# Side-chain chemistry of a minibinder against LexA repressor

This site on LexA repressor poses a mixed chemical problem. Its strands and loops present hydrophobic side chains beside polar groups, and a binder must cover the former while replacing any hydrogen bonds to water that the latter lose.

Target sequence: MKNSSITSCVQLVGEIPVNTFAVVLESDSMSTSGGGVSIPNGSTVFVDPDRTVQPGNIVLALPKGTTTPVIRKLEIEGPDILLVPTNPRYPSIMLDDLSCILGVCFKIQQDI

Starting binder, 78 residues: GRYTLPLSSPPQMQKLLAQELKEKLEPFLKDNDVRVYPDPDNPYVVNVDIKAGTYEDAFKIIMIALEIHRKYNALAAQ

In silico complex, binder last:
């Protein structure tokens, strides 16, 4: 495949969602040494704004009453919708609905 | 807080993307700090740098920027 679509700021290769955008995580809220997903402070995080949101996804969201987006794991526990950090020093955020979710995070990149 | 939304485009669309972002986000400059500029190190990127005053404006600015980004992705694919 000739990749003439290398037009993104991080020059992704292969098949990525067409409307992918990126953000830089400037927080350790998703950092952990435990099992599961860990996203270091300073990582570039790639977001698909068109993917259907499902429980367990890492999402970019703008919770009501805030002005800066966050990256969290989406969990649904009975009637409760939660944005959960992997770093236990940060609080979970309860949502009323999914409307504040801006997209699904699917890739991270970290420069050294 | 302040954050940057880096939006990618082919170089031939970069000026058009930046121009439309400036035009469509101009109404928000009264109450918000929004800056649109080419990335100094990456010719494929236009940055939208945002410090919004309210939730409503933050959400609108992001959604408008992403909608314009989709438009130029679609035009580039033609």
């Amino acid at each position: 495949m000739k990749n003439s679509s290398i037009t993104s700021c991080v020059q992704l290769v292969g098949e990525i969602p067409v409307n992918t955008f990126a953000v830089v995580l400037e927080s350790d809220s998703m950092s952990t040494s435990g099992g599961g997903v860990s996203i270091p402070n300073g990582s570039t995080v790639f977001v698909d704004p068109d993917r259907t949101v499902q429980p367990g996804n890492i999402v970019l969201a703008l919770p009501k009453g805030t002005t800066t987006p966050v990256i969290r794991k989406l969990e649904i526990e009975g009637p409760d919708i939660l944005l959960v950090p992997t770093n236990p020093r940060y609080p979970s955020i309860m949502l009323d609905d999914l409307s504040c979710i801006l997209g699904v995070c699917f890739k991270i990149q970290q420069d050294i | 807080g302040r954050y940057t939304l880096p939006l990618s485009s082919p170089p031939q669309m970069q000026k058009l993307l930046a121009q439309e972002l400036k035009e469509k986000l101009e109404p928000f400059l009264k109450d918000n700090d929004v800056r649109v500029y080419p990335d100094p190190d990456n010719p494929y990127v236009v940055n939208v740098d945002i410090k919004a005053g309210t939730y409503e404006d933050a959400f609108k600015i992001i959604m408008i920027a992403l909608e314009i980004h989709r438009k130029y992705n679609a035009l580039a694919a033609q």

The binder meets the target mainly through its first strand and second helix. All structures and binding outcomes here are computed, not measured. Each variant is compared with the parent, the best design so far.

## N73H

N73H leaves the binder's predicted hold on the target far looser than the parent's. In the binder's second helix, Asn73 hydrogen-bonds to target Asn19 and the backbone of target Val18. With histidine, no reliable pose emerges; the bulkier ring probably cannot fit that polar arrangement.

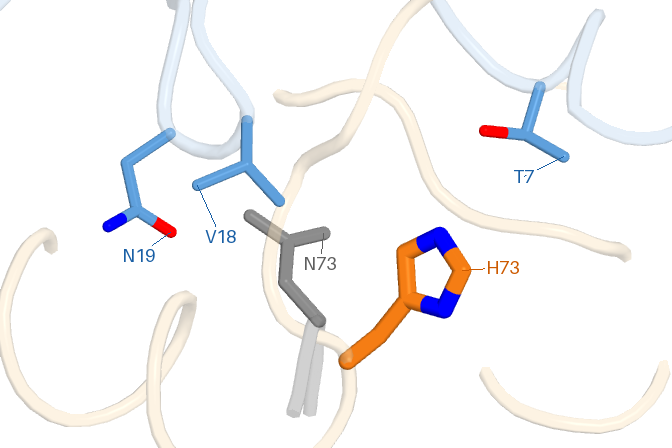
N73H laid onto the parent's pose near target Thr7, Val18 and Asn19, with the old side chain gray, the new one orange and target residues blue. Each close-up shows one of several predicted models, with close polar atoms joined by dashes; the text goes by what most predictions agree on, which may be fewer bonds.

## Y3V

The way I see it, Y3V is a gain for predicted binding. On the binder's first strand, Tyr3 rests against target Thr68 and Pro69, while valine keeps only Pro69. The contacts do not explain the gain, though valine's preference for strands may help. This variant becomes the parent.

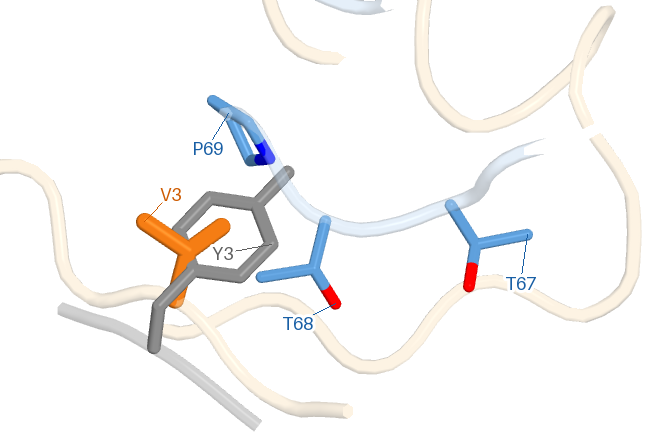
Y3V beside target Thr67, Thr68 and Pro69.

## F59R

Here is the call for F59R: predicted binding is about flat. Phe59, in the binder's second helix, covers target Leu62 and Leu102, whereas arginine only grazes Leu62. The helix loses other contacts too, but new backbone hydrogen bonds from the first strand to target Ala22 and Val24 may compensate.

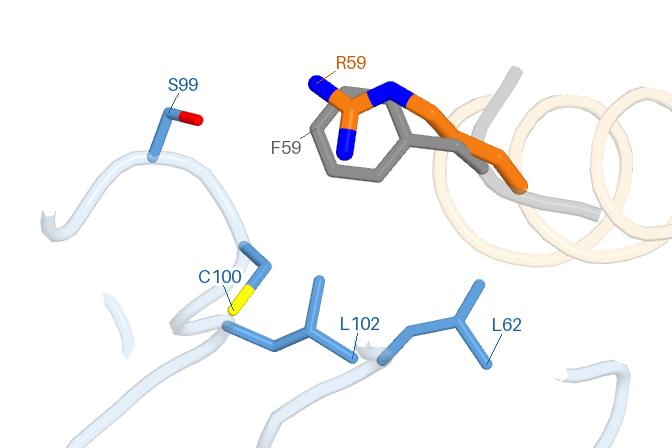
F59R near target Leu62 and Leu102.

## A58V

A58V leaves the modelled grip much weaker than the parent's. Ala58 of the binder's second helix sits against target Thr67. Valine meets target Leu62 instead, and binder Ile62 loses target Pro69, suggesting that a branched side chain disturbs a close fit.

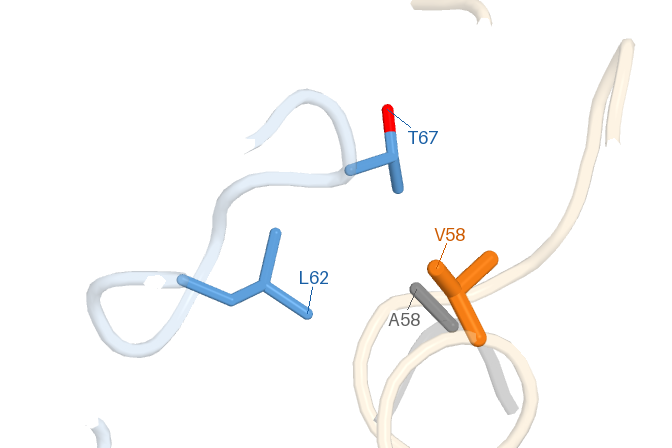
A58V with target Leu62 and Thr67.

## L5F

As I read the prediction, L5F is a non-event for binding. Leu5 on the binder's first strand touches target Phe21, and phenylalanine also reaches target Val23. Binder Phe59 meanwhile loses target Leu102, which may cancel any benefit.

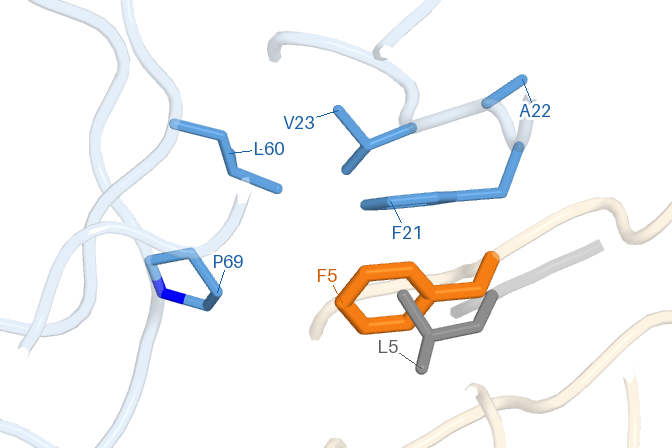
L5F among target Phe21, Ala22, Val23, Leu60 and Pro69.

## L66R

The call for L66R is that computed binding is sharply down. Leu66, in the binder's second helix, lies against target Phe21; with arginine, the binder cannot be placed reliably. Burying a charge at a hydrophobic contact is the likely cost.

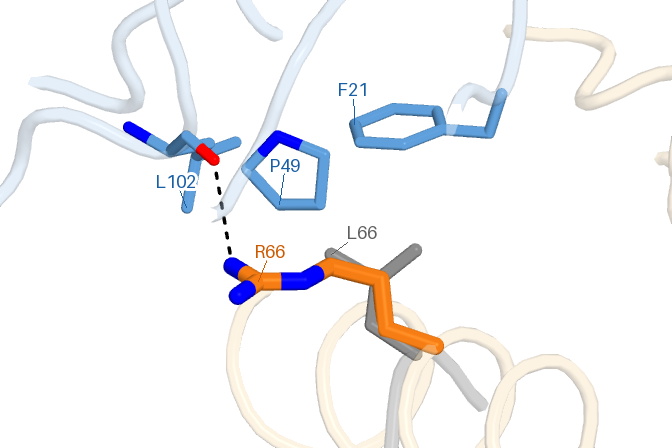
L66R near target Phe21, Pro49 and Leu102.

## Q19D

Q19D leaves the expected hold much as it was. This position lies in the binder's first helix, where neither glutamine nor aspartate makes lasting contact with the target, so the added charge presumably has little to act on.

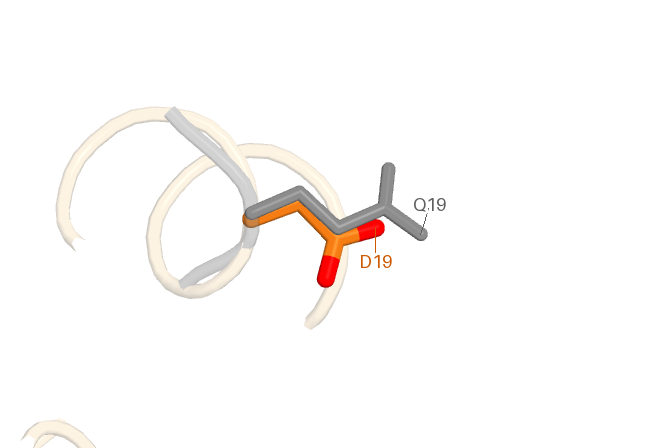
Q19D, with no target residue close enough to draw.

## F59V

To my eye, F59V makes little difference to predicted binding. Valine keeps this helix position in contact with target Leu62 but gives up target Leu102. As with arginine, the binder's helix sheds contacts while its first strand gains some, here with target Val23 and Val24, perhaps balancing the loss.

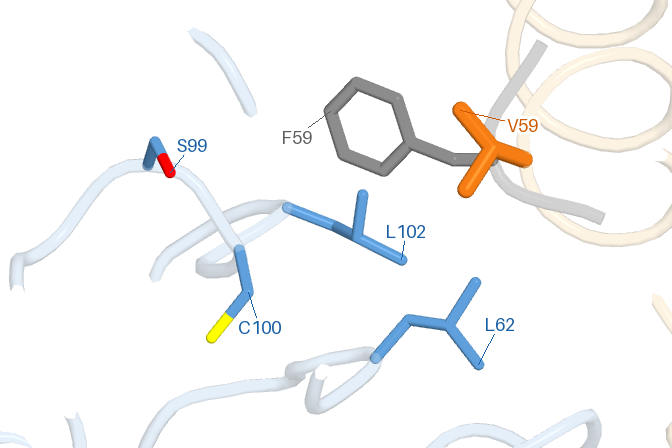
F59V near target Leu62 and Leu102.

## A52N

For A52N, the call is that modelled binding falls steeply. Ala52, in a binder loop, just brushes target Thr67. Asparagine finds no stable contact, and binder Ile62 loses target Pro69. The loop may need a small residue to seat the adjoining helix.

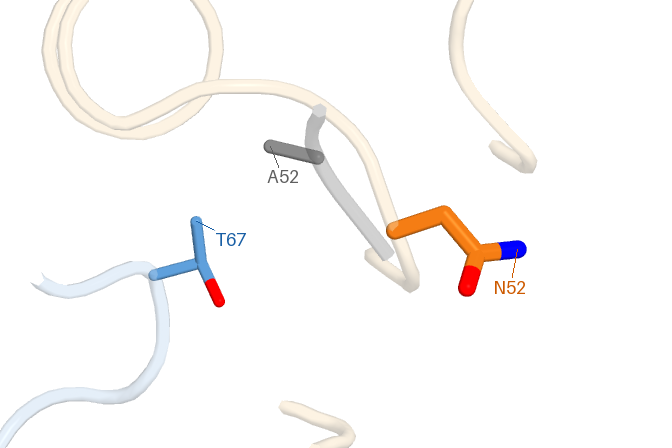
A52N beside target Thr67.

## A52E

A52E leaves the predicted hold far looser than the parent's. Glutamate presses more fully against target Thr67 than alanine does, but the pose shifts. Binder Gly1 loses its hydrogen bond to target Thr68, and binder Ala58 and Ile62 part from target Thr67 and Pro69, respectively. One closer contact seems to come at the expense of the surrounding fit.

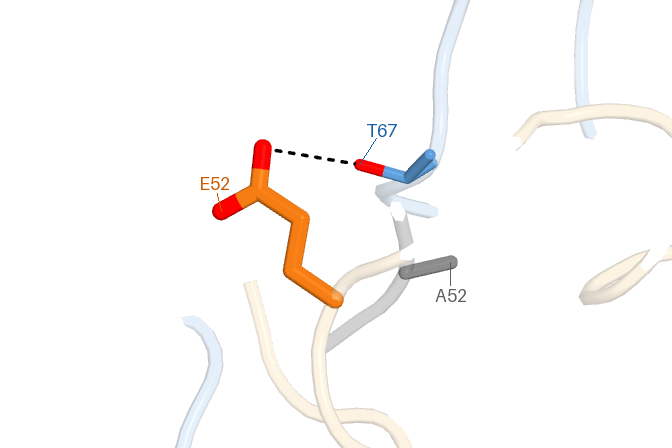
A52E beside target Thr67.

## N73G

I read N73G as a large loss for predicted binding. Glycine removes the side chain that hydrogen-bonds to target Val18 and Asn19, and no dependable pose remains. Its flexibility may also destabilize the binder's helix.

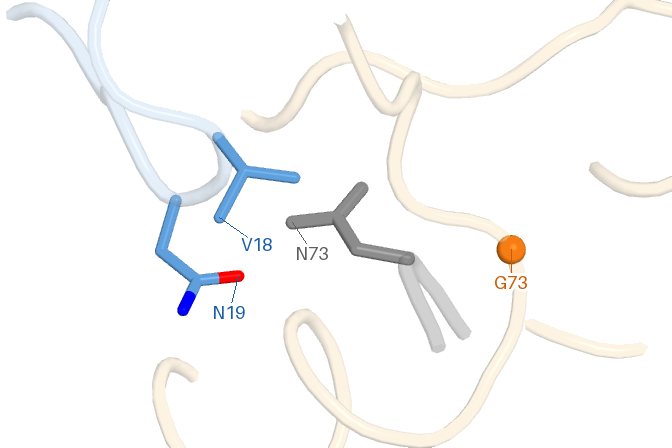
N73G laid onto the parent's pose, with target Val18 and Asn19.

## R70L

Here is the call for R70L: expected binding is far down. Arg70, in the binder's second helix, leans on target Asn19 and forms a salt bridge with target Asp50. The leucine variant has no trustworthy pose. Since leucine suits helices well, the missing charge pair is the likelier cause.

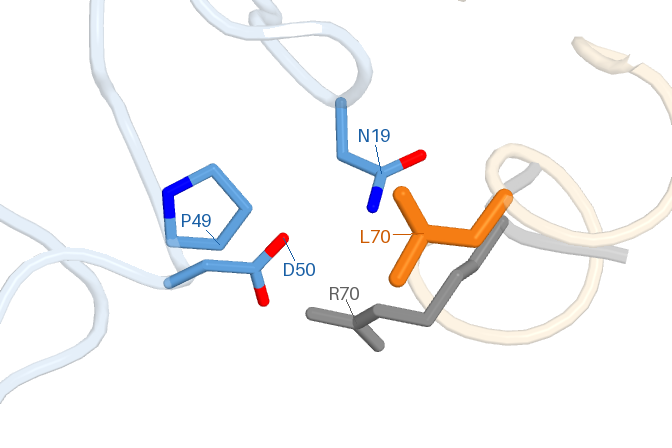
R70L laid onto the parent's pose, with target Asn19, Pro49 and Asp50.

## S8I

S8I leaves the computed hold tighter than the parent's. Ser8, on the binder's first strand, only skims target Thr20, whereas isoleucine nestles against target Val10, Thr20 and Phe46. Binder Pro6 also gains a backbone hydrogen bond with target Ala22. A branched hydrophobic side chain plausibly both covers this patch and steadies the strand. This variant, carrying Y3V+S8I, becomes the parent.

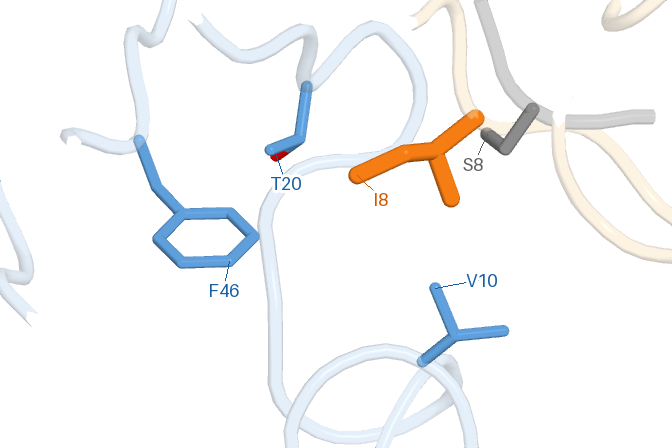
S8I with target Val10, Thr20 and Phe46.

## F59M

The way I see it, F59M is a non-event for modelled binding. In this parent, binder Phe59 contacts only target Leu62; flexible methionine reaches target Leu102 too, while binder Arg70 loses target Pro49. Together with arginine and valine, this suggests a tolerant position.

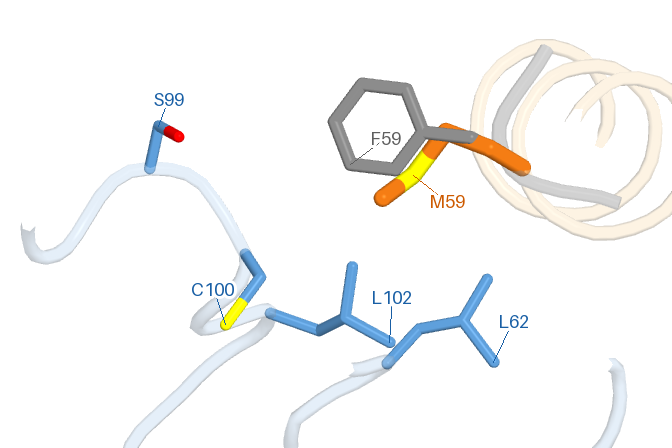
F59M near target Leu62 and Leu102.

## N42D

The call for N42D is that predicted binding stays roughly level. Asn42, in a binder loop, lightly touches target Asn3, Ile6, Thr7 and Val10. Aspartate settles against target Thr7 and hydrogen-bonds to it, including its backbone. Those bonds may only repay the cost of stripping water from a carboxylate.

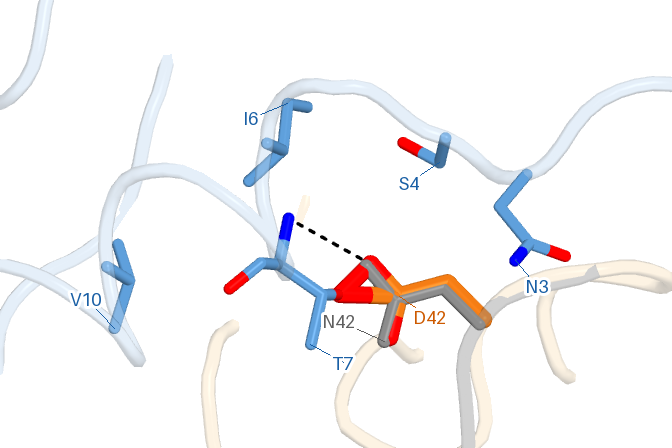
N42D near target Asn3, Ile6, Thr7 and Val10.

## N73S

N73S leaves the expected hold looser than the parent's, though the drop is smaller than with histidine or glycine. Serine still hydrogen-bonds to target Asn19 and the Val18 backbone, but binder Arg70 loses target Pro49, even as the first strand gains contacts. The shorter side chain may keep its bonds only by seating the helix less well.

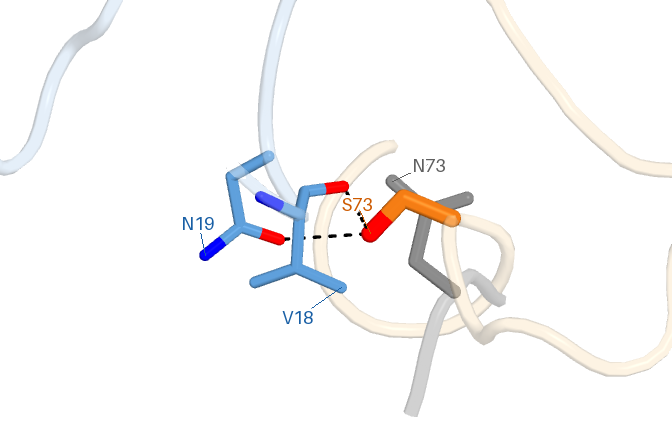
N73S with target Val18 and Asn19, the parent laid onto the variant's pose.

## Q14R

I take Q14R to be about neutral for computed binding. Neither side chain steadily engages the target from this spot in the binder's first helix. Elsewhere, binder Ile8 gains a backbone hydrogen bond with target Thr20 and binder Ile62 loses target Pro69, apparently an even trade.

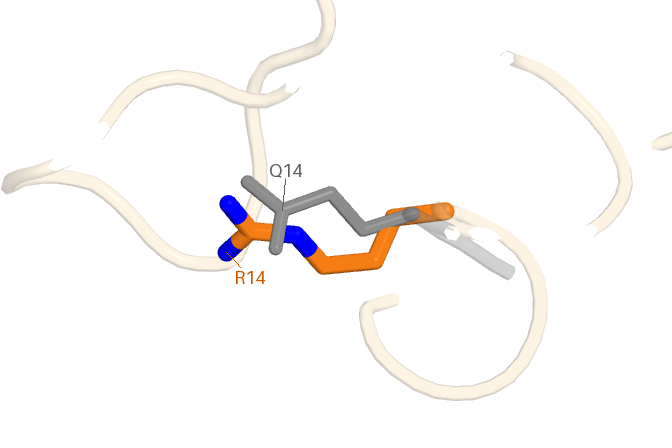
Q14R, with no target residue near enough to show.

## The final design and what the target wants

The highest-ranked variant carries Y3V+S8I. It is predicted to bind far better than the start, and its interface is modelled with confidence.

Final sequence: GRVTLPLISPPQMQKLLAQELKEKLEPFLKDNDVRVYPDPDNPYVVNVDIKAGTYEDAFKIIMIALEIHRKYNALAAQ

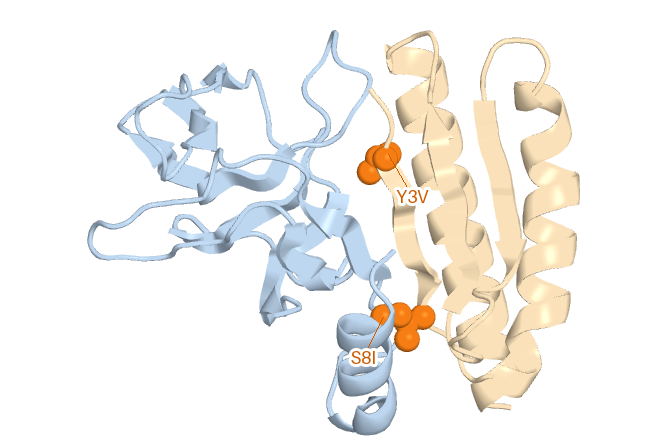
The final complex, with the target pale blue, the binder pale orange and the Y3V+S8I side chains as orange spheres.

On the binder's first strand, the predictions favor branched hydrophobic residues: Val3 against target Pro69, and Ile8 against target Val10, Thr20 and Phe46. Binder position 5 accepts leucine or phenylalanine.

On the binder's second helix, they favor hydrophobic Leu66 against target Phe21, positive Arg70 paired with target Asp50, and the Asn73 amide bonded to target Val18 and Asn19. Binder positions 52 and 58, near target Thr67, fare best as alanine, while binder positions 14, 19, 42 and 59 tolerate the mutations tried.

The predictions argue against adding bulk at binder positions 52 and 58, placing a positive charge at 66, removing the charge at 70, or changing the size of the hydrogen-bonding side chain at 73.